A lysine on a loop of the target sits between a glutamate and a tyrosine of the starting antibody Fv. The target is a winged helix-turn-helix domain-containing protein from Enterobacter cloacae. Structures and binding verdicts alike come from computed predictions of the interface, not from measurement.

Target: MQYLLDGIVHYNDESRILTDNKREVELSLATSRLLNALIDANNSQVSRTELLEKVWEEHGLVASDNNLNRNISLLRKALLEFSLEDKIETIPKQGFVLHCQCTRVSTTRNSAYEKFKKICSSHR

Starting Fv: VH: EVKLEESGGGLVQPGGSMKLSCAASGFTFSKYEMDWVRQSPEKGLEWVAEIESKHHNYAIHYAESVKGRFTVSRDDSKSSVYLQMNSLRAEDTGIYYCSGYHLHYWGQGTLVTVSA VL: QVVLTQSPGIMSASPGEKVTITCSASSSVNYVYWFQQKPGTSPKLWIYSTSVLASGVPARFRGSGSGTSYSLTISRMEAEDAATYYCQQSDKYPYTFGGGTKLEIK

Binder residues carry H: or L: for the heavy or light chain, and target residues have no prefix. Numbering is sequential along each chain.

The lysine is K22, in a loop running from D20 to R23. It forms a salt bridge with H:E50 and a hydrogen bond with H:Y93's light-chain counterpart, L:Y93, while its neighbour N21 hydrogen-bonds to the light chain. CDR-H3 covers D6, G7 and I8, and CDR-H1 and CDR-H2 face the stretch from L80 to D86.

## Variant 1: H:33 and H:102

With H:E33->F in CDR-H1 and H:H102->Y in CDR-H3, predicted binding is improved. The glutamate only grazes K22, whereas the phenylalanine lies against it, a reasonable fit for the long hydrocarbon stem of a lysine. The tyrosine keeps the histidine's contact with I8 and also reaches D20, adding packing and a hydrogen bond.

The binder repositions, and H:E52 gains a salt bridge to K22. H:Y101 moves its hydrogen bond to the backbone of D6, and L:Y93 no longer rests against K22. Neither swap can be credited alone, and both are carried forward in the running best.

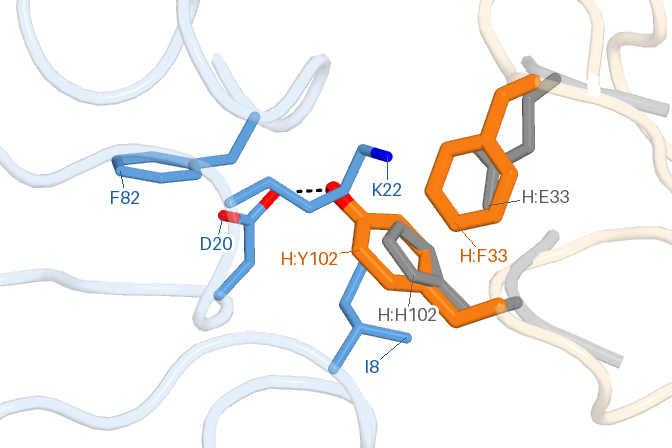
H:H102->Y and H:E33->F near I8, D20, K22 and F82, with old side chains in gray, new ones in orange and target residues in blue. Dashes in these pictures mark polar contacts in a single prediction; some don't hold up in repeat predictions, and the text doesn't count them.

## Variant 2: H:55 and H:101

The pair H:H55->T and H:Y101->I scores below the running best. In CDR-H2, the histidine leans on L80 and hydrogen-bonds to E81, but threonine hardly reaches L80. In CDR-H3, isoleucine cannot reproduce the tyrosine's hydrogen bond to the D6 backbone and only brushes I8. Both replacements appear too short, though their shares of the loss are unknown.

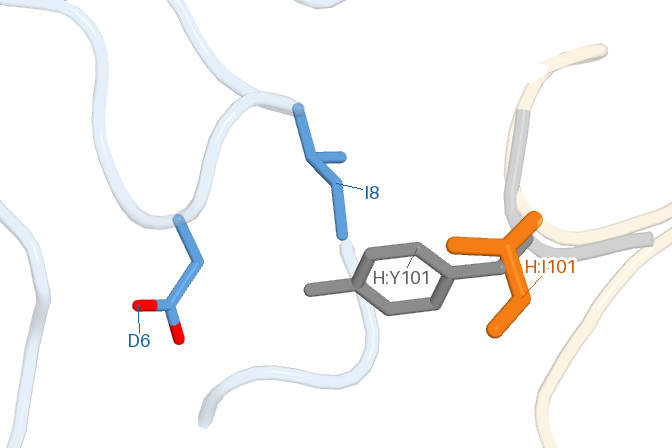
H:Y101->I beside D6 and I8.

## Variant 3: H:55

H:H55->Y is predicted to be strongly deleterious. The contacts with L80 and E81 disappear, the tyrosine makes only a glancing contact with S83, and the binder shifts. Since the smaller threonine also loses these contacts, the position seems to suit histidine's particular size and hydrogen-bonding geometry.

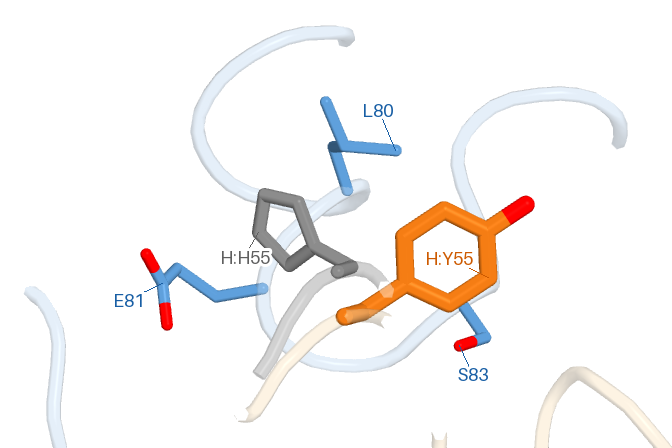
H:H55->Y with L80, E81 and S83.

## Variant 4: H:56 and L:91

Combining H:H56->E in CDR-H2 with L:D91->S in CDR-L3 reduces predicted binding. The histidine touches and hydrogen-bonds to both R23 and E81, the latter through its backbone. Glutamate makes a salt bridge with R23 but brings its negative charge close to E81, which may offset the gain. Serine, meanwhile, gives up the aspartate's hydrogen bond to N21. Either swap could be responsible.

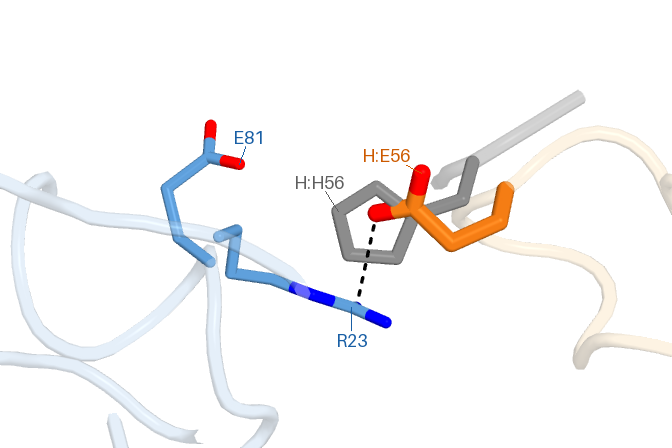
H:H56->E with R23 and E81.

## Variant 5: L:95

L:Y95->D, in CDR-L3, scores below the running best. A hydrogen bond to K22 becomes a salt bridge, but the binder moves and H:E52 loses its own bridge to that lysine. K22 already has acidic partners, so another may simply compete with them.

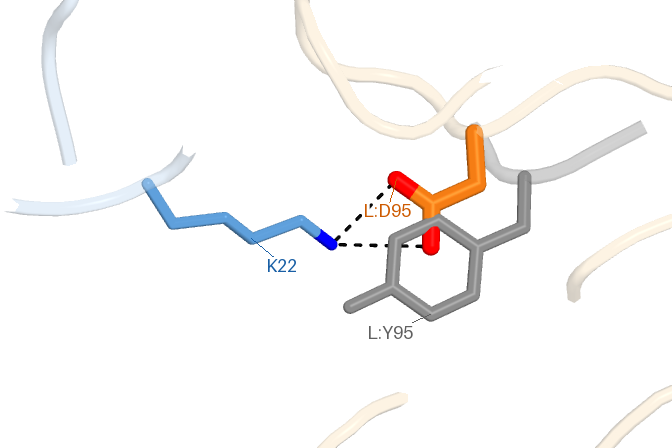
L:Y95->D next to K22.

## Variant 6: H:56 and H:101

Predicted binding is sharply reduced by H:H56->Y together with H:Y101->H. The complex cannot be modelled reliably, so there are no new contacts to read. The original residues hold separate patches, H:H56 at R23 and E81 and H:Y101 at D6 and I8. Disturbing both may be too much, but the cause is unresolved.

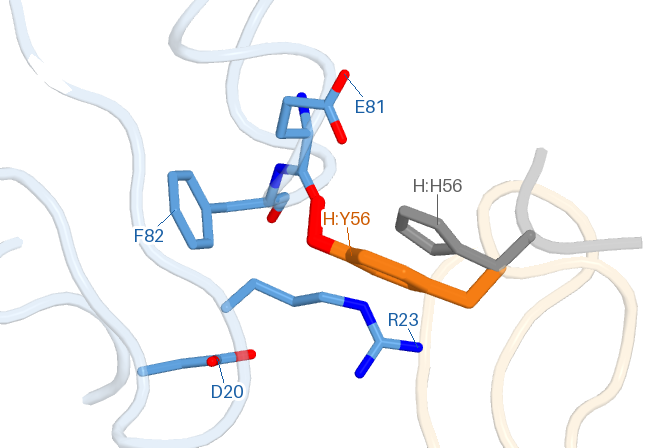
H:H56->Y in the vicinity of D20, R23, E81 and F82.

## Variant 7: H:32 and L:48

H:Y32->T in CDR-H1 plus L:Y48->R in the framework scores far below the running best. Here too the binder's placement is uncertain. H:Y32 had rested on S83 and hydrogen-bonded to its backbone, while L:Y48 had covered L4 and G7. Threonine has less reach, and charged arginine seems a poor match for a nonpolar patch, though neither explanation is tested separately.

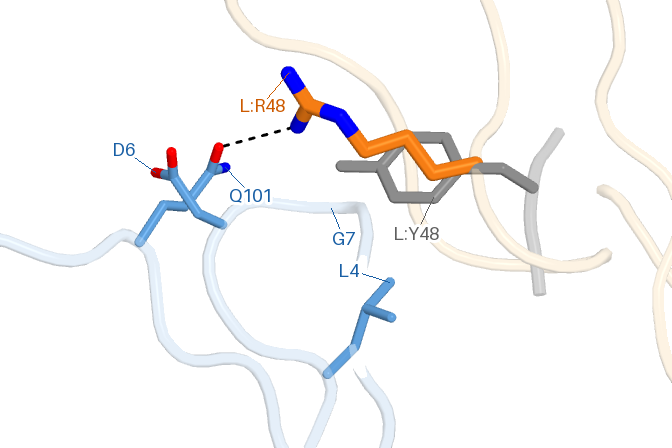
L:Y48->R near L4, D6, G7 and Q101.

## Variant 8: H:32

On its own, H:Y32->N is predicted to be deleterious. Asparagine keeps only a faint contact with S83, without the ring's packing or the backbone hydrogen bond. The effect spreads: H:K31 stops resting on S83, and K22 loses its contacts with H:F33 and H:E52.

New hydrogen bonds from H:T28 to D86 and H:Y101 to D6, and a contact between H:K31 and L80, do not compensate. The tyrosine probably helps seat the neighbouring heavy-chain residues.

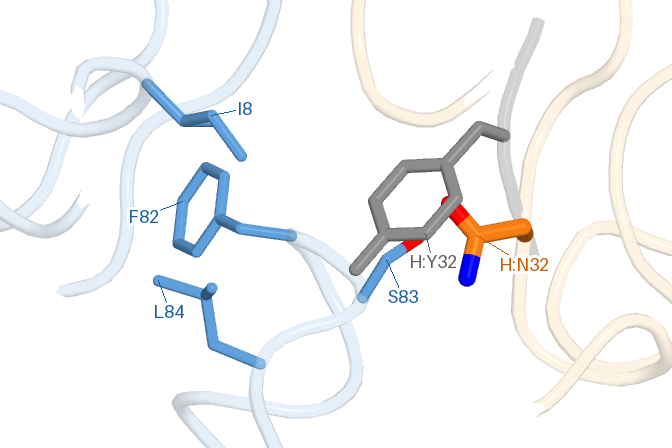
H:Y32->N with I8, F82, S83 and L84.

## Variant 9: H:102

The single swap H:Y102->V greatly reduces predicted binding. No trustworthy model of the complex emerges. Tyrosine spans I8 and D20 and hydrogen-bonds to the aspartate, and a short, nonpolar valine is unlikely to do either job.

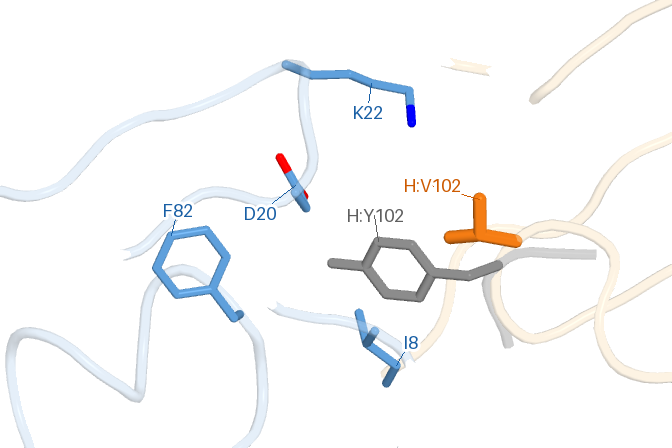
H:Y102->V near I8, D20, K22 and F82.

## Variant 10: H:31 and L:91

A variant carrying H:K31->Y in CDR-H1 and L:D91->Y falls far below the running best in score. H:Y31 retains the backbone hydrogen bond to S83, touches L80 and D86, and hydrogen-bonds to E85. However, the lysine's salt bridges to E85 and D86 are gone. L:Y91 lies against N21 without the aspartate's hydrogen bond.

The binder also moves. H:F33 gains R23, and H:Y101 gains S83 and exchanges its hydrogen bond to the D6 backbone for one to the side chain. The links from H:E52 to K22 and from H:H104 to the G7 backbone break. Added packing seems a poor trade for these polar pairings.

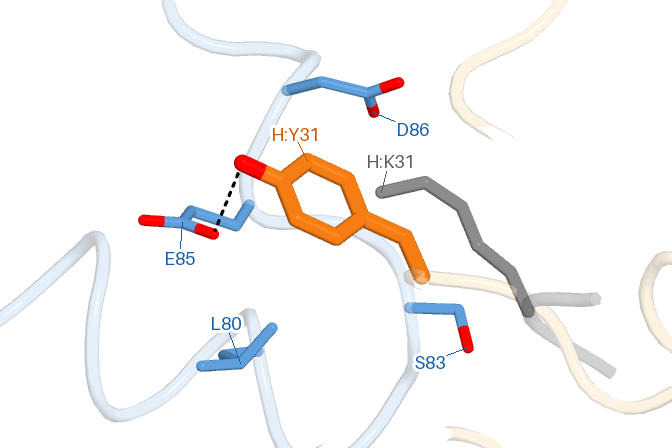
H:K31->Y with L80, S83, E85 and D86.

## Variant 11: H:101 and H:102

H:Y101->R with H:Y102->H is predicted to be deleterious. Arginine preserves the contacts with I8 and the D6 backbone and adds a salt bridge to D6. Histidine, the starting residue at H:102, still touches I8 and D20 but makes no hydrogen bond to D20.

Elsewhere, L:S49 settles against H10 and L:Y95 against K22, while H:Y32 loses its packing with S83 and H:E52 its bridge to K22. The missing D20 bond is a plausible cause, but the arginine is not tested alone.

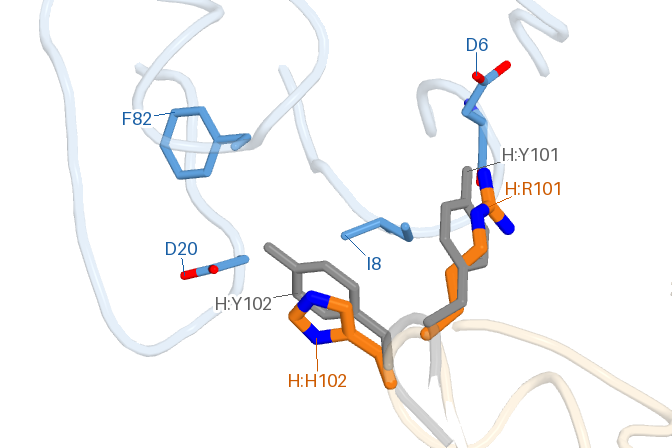
H:Y102->H and H:Y101->R with D6, I8, D20 and F82.

## Variant 12: L:28

After L:S28->Y in CDR-L1, predicted binding is essentially unchanged. The serine has no lasting contact with the target, whereas tyrosine hydrogen-bonds to N110 and lies against Y113. These residues are near the target's C-terminus, outside the main site, and reaching them seems to add little. The swap is not kept.

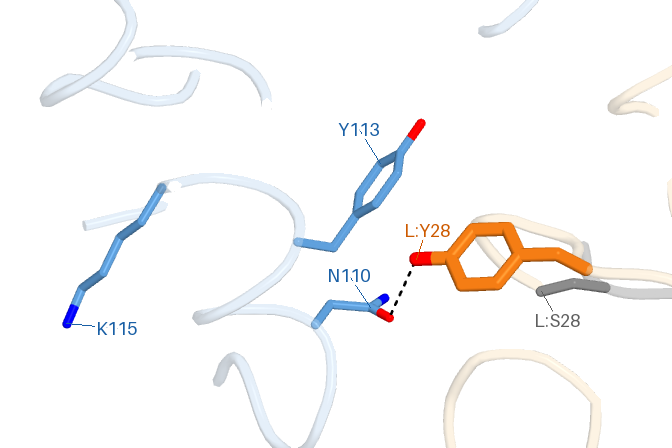
L:S28->Y near N110, Y113 and K115.

## Variant 13: L:90

L:S90->T, in CDR-L3, is predicted to be beneficial. Serine and threonine both only skim N21, so the contacts do not explain the gain. The extra methyl group might steady the loop, but that is conjecture. The swap joins the running best.

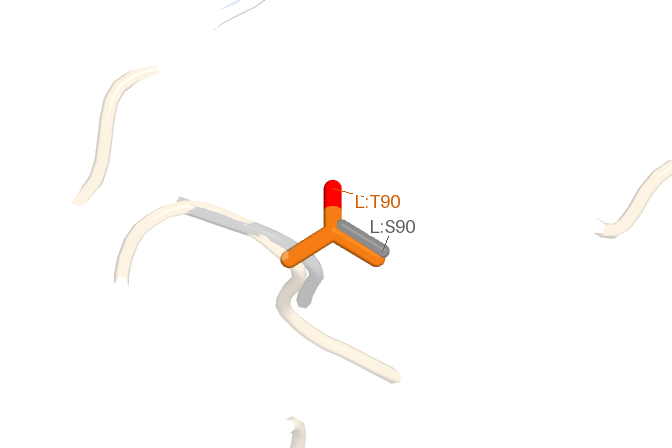
L:S90->T, with no target residue close enough to be drawn.

## Variant 14: L:30 and L:49

Together, L:N30->H in CDR-L1 and L:S49->N in CDR-L2 score below the running best. Histidine stays against N21 but lacks the asparagine's hydrogen bonds to N21 and R109. At L:49, a hydrogen bond to H10 gives way to contact with L4. Both positions trade a directional bond for simple packing, which may account for the decline.

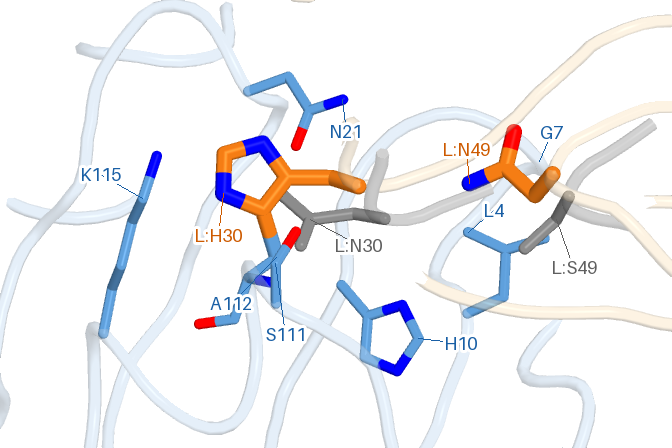
L:N30->H and L:S49->N among L4, G7, H10 and N21.

## Variant 15: H:33 and L:30

Predicted binding is reduced with H:F33->S and L:N30->R. Serine hydrogen-bonds to K22 in place of the ring's packing. Arginine leaves N21 and R109 for a hydrogen bond to T19 and a salt bridge to E24.

The surrounding network thins, as H:E52 and L:Y93 lose their bonds to K22 and L:D91 its bond to N21. The new polar contacts appear to come at the expense of the existing hold on this loop.

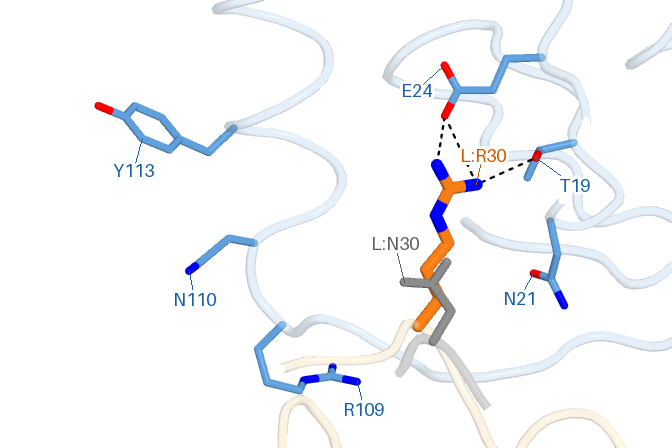
L:N30->R with T19, N21, E24 and R109.

## Variant 16: H:53

H:S53->R, in CDR-H2, scores above the running best. Serine makes no consistent target contact. Arginine reaches the backbone of L80 and E81 with hydrogen bonds, and also lies against and hydrogen-bonds to S83. Its positive tip probably suits the carbonyl oxygens exposed at the end of this helix.

H:K31 gains a hydrogen bond to the S83 backbone but loses its bridge to E85. H:H55 now rests against E81, and H:H56 bonds to that residue's side chain instead of its backbone. The swap is kept.

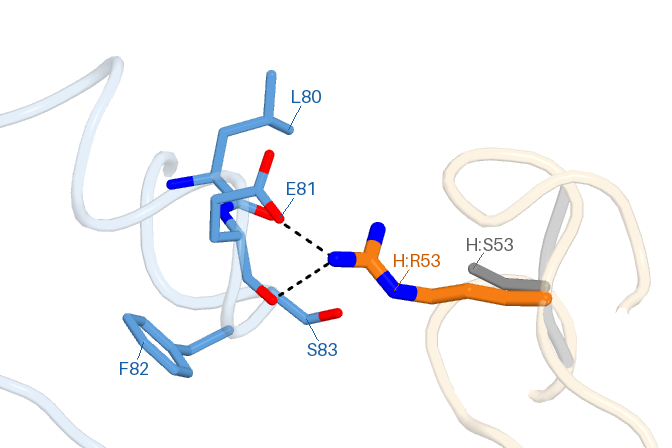
H:S53->R with L80, E81, F82 and S83.

## The resulting design

Variant 16 is the overall best, carrying H:E33->F, H:S53->R, H:H102->Y and L:S90->T. It scores far above the starting Fv, and its interface is predicted with confidence.

Final Fv: VH: EVKLEESGGGLVQPGGSMKLSCAASGFTFSKYFMDWVRQSPEKGLEWVAEIERKHHNYAIHYAESVKGRFTVSRDDSKSSVYLQMNSLRAEDTGIYYCSGYYLHYWGQGTLVTVSA VL: QVVLTQSPGIMSASPGEKVTITCSASSSVNYVYWFQQKPGTSPKLWIYSTSVLASGVPARFRGSGSGTSYSLTISRMEAEDAATYYCQQTDKYPYTFGGGTKLEIK

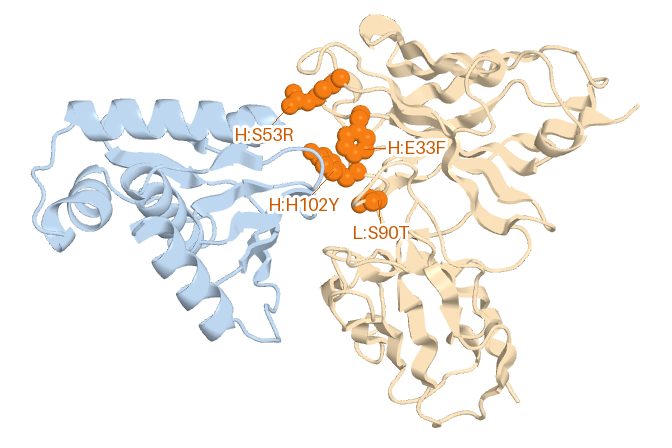
The whole final complex, with the target in pale blue, the binder in pale orange and side chains that differ from the start as orange spheres.

## What the predictions favor

Around K22, the predictions favor the acids H:E50 and H:E52, a ring at H:33, and tyrosines at L:93 and L:95. N21 is served by the hydrogen-bonding residues L:N30, L:Y31 and L:D91, with threonine preferred to serine at L:90 for unclear reasons. Tyrosine at H:102 joins I8 to D20, while H:Y101, H:H104 and L:Y48 cover the patch from L4 to I8 and L:S49 bonds to H10.

From L80 to D86, they favor arginine at H:53 for the backbone, histidine at H:55, tyrosine at H:32 against S83, and lysine at H:31 for D86. H:H56 links E81 to R23. Support is most direct at H:32, H:53, H:55, H:102, L:90 and L:95, where swaps are made singly. The rest relies on paired swaps or modelled contacts alone.

The predictions argue against shrinking the tyrosines at H:32 and H:102, enlarging H:55 to tyrosine, or adding an acid beside K22 at L:95. Extending toward the C-terminus brings no predicted gain. Every variant that introduces a salt bridge at a swapped position scores lower, so a new charge pair needs weighing against the contacts it displaces.